# Side-chain substitutions in a minibinder for a probable cyclic pyranopterin monophosphate synthase

A surface that mixes nonpolar and charged groups poses a chemical problem: a binder gains by shielding the former from water, but pays for burying the latter without a partner. The site on our target, a probable cyclic pyranopterin monophosphate synthase, presented such a mixture across a helix, a loop and a strand.

Target sequence: MTDGEKDTAHHAADAAATEDLTHTTGEGEVQMVDVGGKPDSKRRAVATGRIRLRPSTVEAIRADDVDKGDVLATARIGAVQAVKHTWETIPMCHQIPITNVETDIDLADDTATLTVAVETTGTTGCEMEALQGVTTGLTVVWDMVKAAEKDEDGQYPEARIEDVRVVEKQKVRVDRD

Starting minibinder, 78 residues: GKLNEKQIQKLEYKYQSKALYVVAATKLNDPKQIAEAEVKVAKIIEQFAKEAIAGGHPQAAKNFKLFVERLAHDFFHF

All structures and binding outcomes here were estimated by computation, and none was measured. Each trial made a substitution in the best design so far, the incumbent, and was judged against it. The first incumbent was the starting design, which could not be placed on the target with confidence.

## Trial 1: V23I

The V23I variant was predicted to bind about as tightly as the incumbent. Isoleucine added a carbon to a branched side chain on the binder's first helix. The binding position remained uncertain, and Val23 stayed.

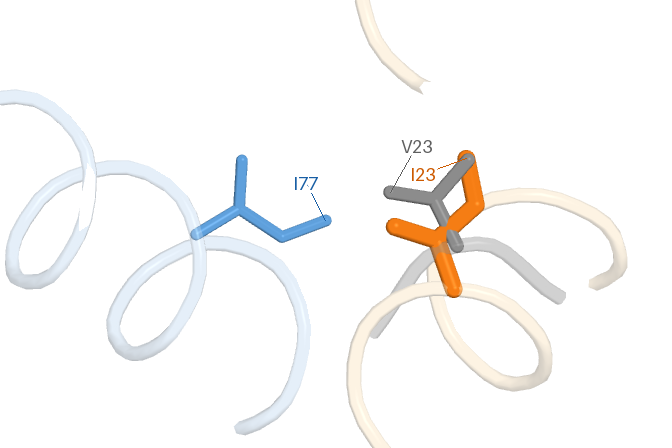
V23I is shown near target Ile77, with the old side chain gray, the new one orange and the target's residues blue. Each close-up shows one of several predicted models, with close polar atoms joined by dashes; some don't hold up in repeat predictions, and the text doesn't count them.

## Trial 2: F75W

F75W weakened the predicted affinity. On the binder's third helix, a phenyl ring gave way to the larger indole. Bulk may have been the trouble, but neither design had reliable contacts to support that reading. Phe75 was retained.

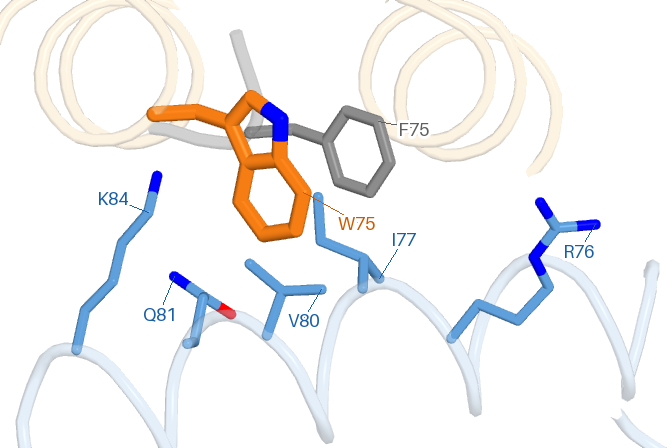
F75W is shown with target Arg76, Ile77, Val80, Gln81 and Lys84.

## Trial 3: F76N

The F76N variant probably bound about equally well, according to the prediction. The small, polar asparagine on the third helix only grazed target Lys84. It brought no evident advantage over the aromatic ring and was not kept.

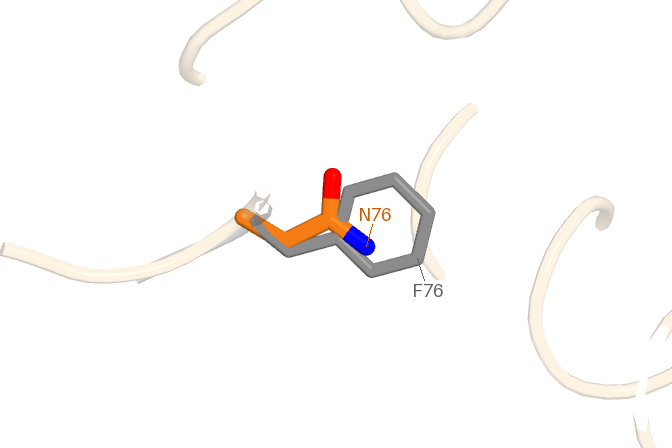
F76N is shown with the old binder laid onto the new pose and no target residue close enough to draw.

## Trial 4: A24R

When A24R was evaluated, its computed binding was weaker than the incumbent's. A methyl group on the first helix became a long, positively charged chain. Without a dependable pose, size and charge could not be told apart as causes. Alanine stayed.

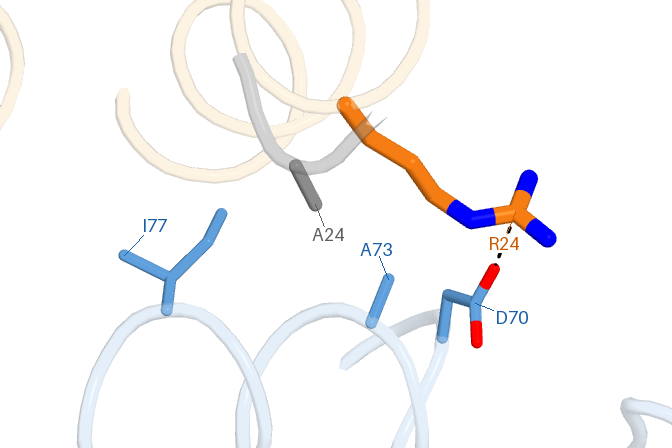
A24R is shown with target Asp70, Ala73 and Ile77.

## Trial 5: Y13N

The Y13N mutant was expected to bind much as the incumbent did. Exchanging a phenol ring for a short amide on the first helix left the binder's placement unresolved, and tyrosine remained.

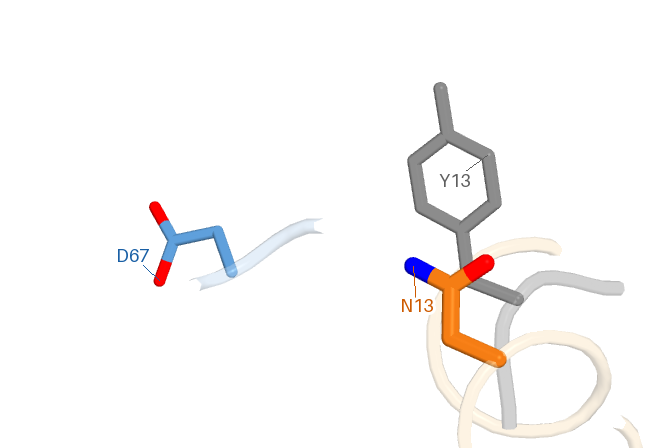
Y13N is shown beside target Asp67.

## Trial 6: A24H

The A24H variant was predicted to bind less tightly than the incumbent and was set aside. No trustworthy contacts emerged. Still, histidine is mostly neutral and arginine is charged, so their shared bulk seemed the likelier liability at this first-helix position.

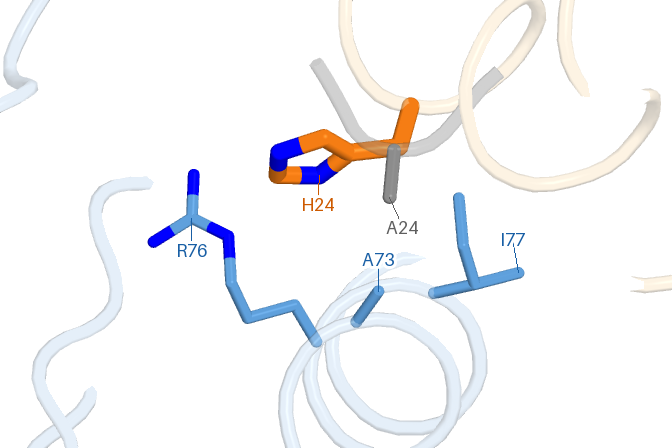
A24H is shown with target Ala73, Arg76 and Ile77.

## Trial 7: S17D

S17D left the modelled affinity about where it was. A carboxylate replaced a hydroxyl on the first helix, but the binder still had no well-defined position on the target. The starting design remained the incumbent.

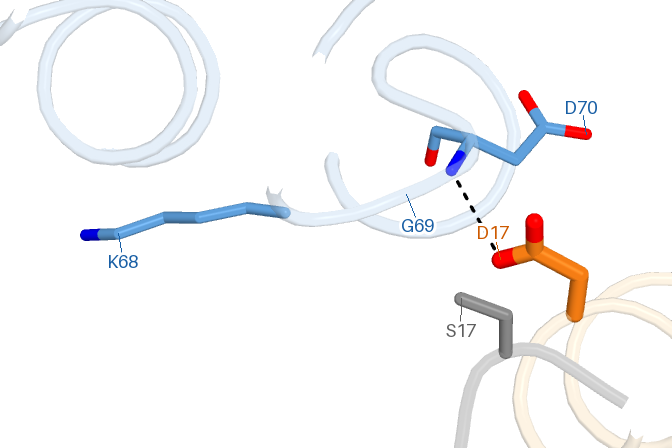
S17D is shown with target Lys68, Gly69 and Asp70.

## Trial 8: Y21R

The Y21R variant bound far better in the prediction, and the complex now had a credible pose. From the binder's first helix, Arg21 formed salt bridges with target Asp64 and Asp70 and also lay against Asp70. Its long chain and positive guanidinium group plausibly complemented this acidic loop in a way that neutral tyrosine could not. Y21R was carried forward as the new incumbent.

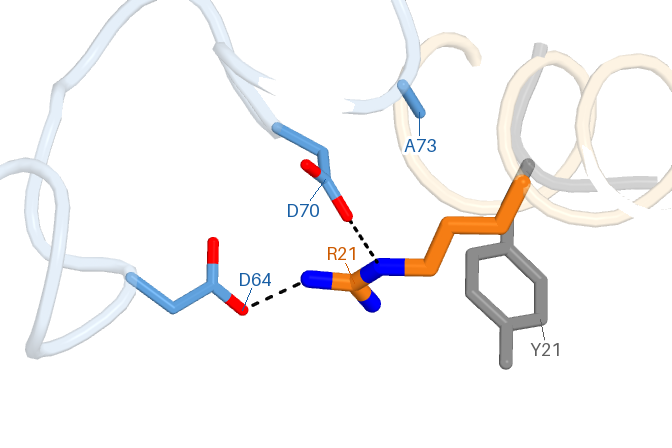
Y21R is shown with target Asp64, Asp70 and Ala73.

## Trial 9: A24L

On evaluation, A24L was computed to bind far more weakly than the incumbent. Binder Ala24 had nestled against target Ala73 and Ile77, with a backbone hydrogen bond to target Arg76. With leucine, the pose became uncertain again. Because even a nonpolar replacement fared badly, the likely reason was a lack of room between the binder and target helices. Alanine was retained.

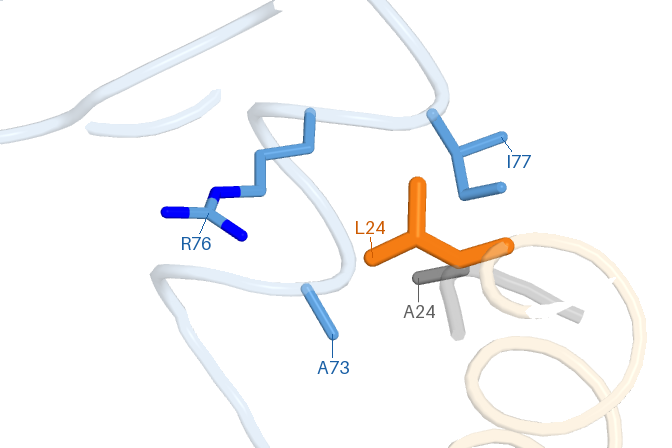
A24L is shown with target Ala73, Arg76 and Ile77.

## Trial 10: S17H

The S17H mutant was expected to bind less avidly than the incumbent. Binder Ser17 had hydrogen-bonded to the backbone of target Asp70, whereas histidine bonded to the backbone of target Lys68 and rested on the neighbouring Gly69.

Elsewhere, binder Leu28 gained contact with target Val80, but binder Tyr13 lost target Asp67, binder Leu20 lost target Thr74, and the salt bridge from binder Asp74 to target Lys84 disappeared. Accommodating the ring may have shifted the binder. Serine stayed.

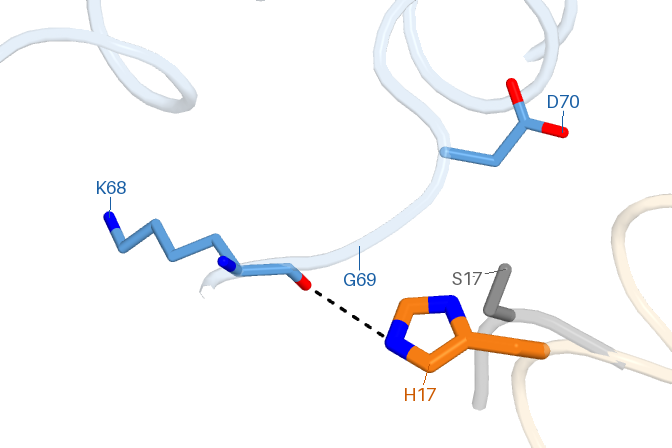
S17H is shown with target Lys68, Gly69 and Asp70.

## Trial 11: L71Y

The L71Y variant was predicted to bind less tightly than the incumbent. Leu71, on the binder's third helix, had leaned on target Ile77. Tyrosine kept that contact and reached target Gln81 too. However, binder Asp74 lost its salt bridge to target Lys84, and binder Phe78 came away from target Val80. The extra reach apparently did not repay these losses, and leucine was kept.

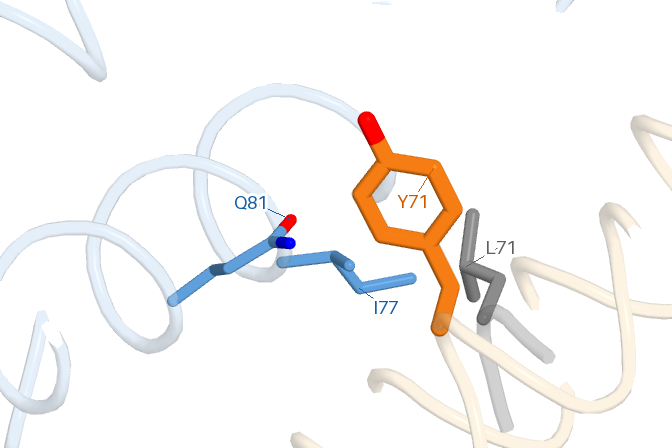
L71Y is shown with target Ile77 and Gln81.

## Trial 12: R21L

R21L greatly weakened the predicted affinity. Leucine still touched target Asp70, but could not form arginine's salt bridges to target Asp64 and Asp70. Binder Tyr13 also lost contact with target Asp67, and binder Ser17 lost its hydrogen bond to the target backbone. With both tyrosine and leucine far behind arginine, positive charge seemed to be what secured the first helix against this loop. Arginine stayed.

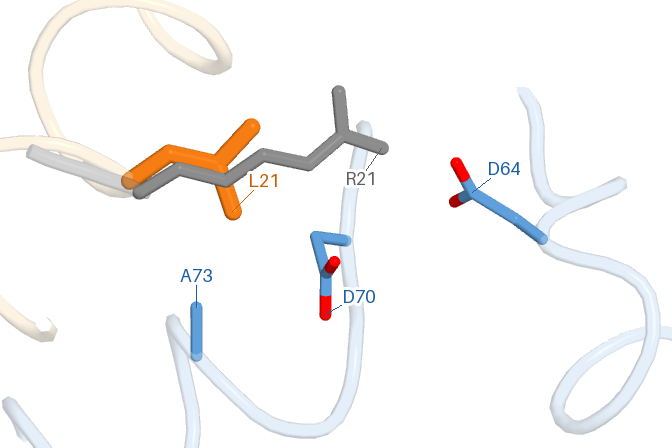
R21L is shown with target Asp64, Asp70 and Ala73.

## Trial 13: A24Y

The A24Y variant probably bound far worse, by the computed estimate, and was dropped. Alanine's close fit against target Ala73 and Ile77 gave way to a complex with no reliable arrangement. Arginine, histidine, leucine and tyrosine had now all lost to alanine here, which suggested a limit on size whatever the chemistry.

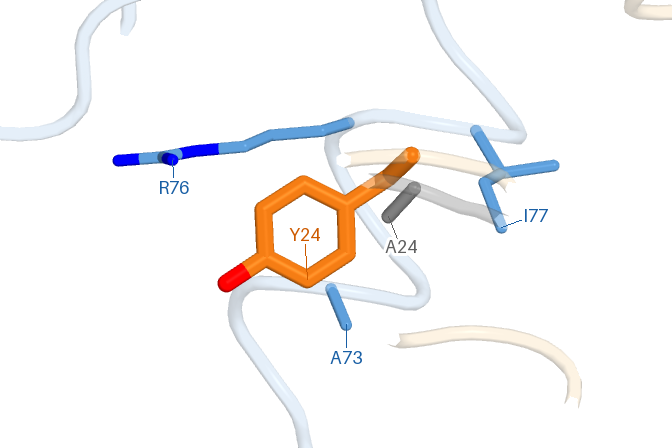
A24Y is shown with target Ala73, Arg76 and Ile77.

## Trial 14: Y13N

Evaluated again, now in the binder carrying Arg21, Y13N was computed to bind more weakly than the incumbent. Tyrosine had lain against target Asp67 and Lys68, while asparagine offered a hydrogen bond to the Asp67 backbone instead. Binder Asp74 lost its salt bridge to target Lys84, and binder Phe78 its contact with target Val80.

The same substitution had made little difference in the starting design, so the ring's broad surface perhaps mattered only once the binder was well seated. Tyrosine was retained.

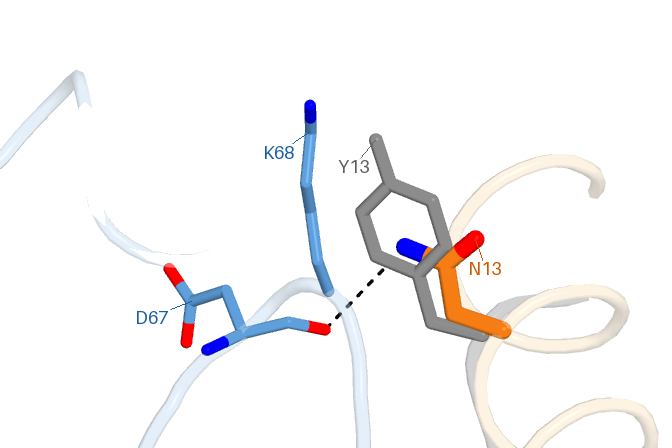
Y13N is shown with target Asp67 and Lys68.

## Trial 15: F78D

The F78D mutant was expected to bind more avidly than the incumbent. Phe78, in the loop ending the binder, had rested against target Val80, Lys84 and Val101. Aspartate instead made a backbone hydrogen bond to target Lys84 and a hydrogen bond to target His85. Binder Leu28 took up contact with target Val80 and Val101, and binder Phe75 gained a backbone hydrogen bond to target Lys84, although binder Asp74 lost its salt bridge there.

An acidic end may have suited the nearby lysine and histidine, while leucine covered the valines. The contacts could not separate those effects. Y21R/F78D became the incumbent.

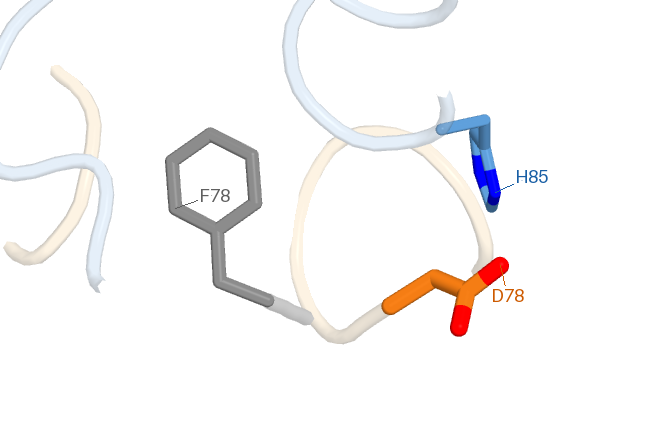
F78D is shown with target His85, with the old binder laid onto the new pose.

## Trial 16: L20F

The L20F variant was predicted to bind more tightly than the incumbent and was carried forward. On the first helix, phenylalanine met target Thr74 and Ile77, just as leucine had. The unchanged partners did not explain the gain, though the broader ring may have covered them more fully.

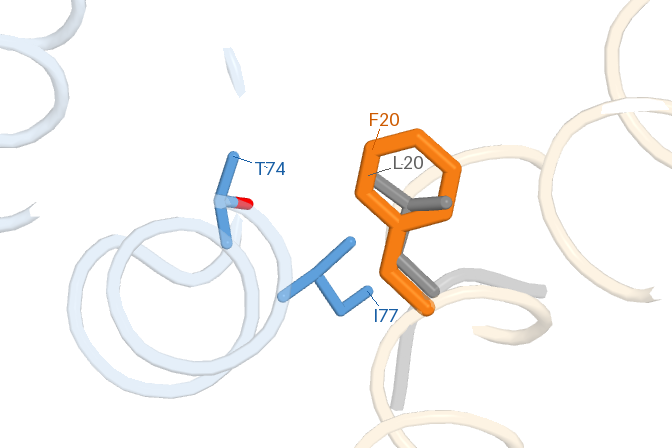
L20F is shown with target Thr74 and Ile77.

## L20F/Y21R/F78D and what the target asks of a binder

The best design overall carried L20F/Y21R/F78D. It had a confidently modelled interface and was predicted to bind far better than the start.

Final sequence: GKLNEKQIQKLEYKYQSKAFRVVAATKLNDPKQIAEAEVKVAKIIEQFAKEAIAGGHPQAAKNFKLFVERLAHDFFHD

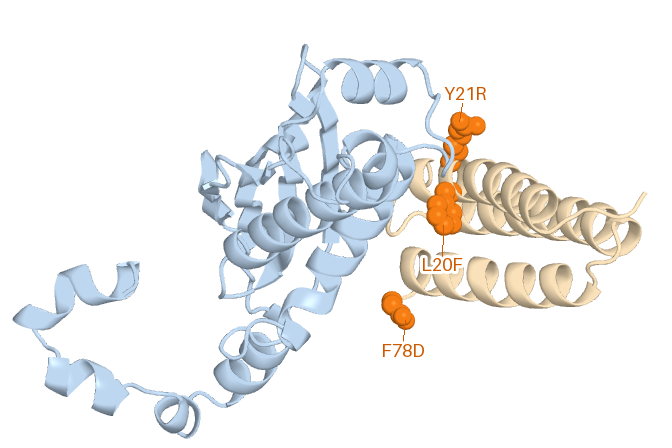
The whole final complex is shown with the target pale blue, the binder pale orange and the side chains changed by L20F/Y21R/F78D as orange spheres.

Above all, the predictions favored arginine at binder position 21, paired with target Asp64 and Asp70. Along the same target loop, they favored the ring of binder Tyr13 and the small hydrogen-bonding side chain of binder Ser17.

On the target helix, they favored a fitted nonpolar surface. Binder Phe20, Val23, Ala24, Leu71 and Phe75 gathered around target Ile77, with phenylalanine preferred to leucine at position 20. Binder Leu28 covered target Val80, Asn100 and Val101, and binder Asn29 hydrogen-bonded to the backbone of target Thr99, though neither binder position was varied.

At the binder's end, aspartate was preferred to phenylalanine at position 78. Its benefit may have been indirect, since its own contacts did not persist in the final model, where binder Asp74 and Phe75 made backbone hydrogen bonds to target Lys84.

The predictions argued most strongly against an uncharged residue at binder position 21 and against outgrowing alanine at 24. They also disfavored asparagine at 13 once the binder was seated, histidine at 17, tyrosine at 71 and, in the uncertainly placed starting design, tryptophan at 75.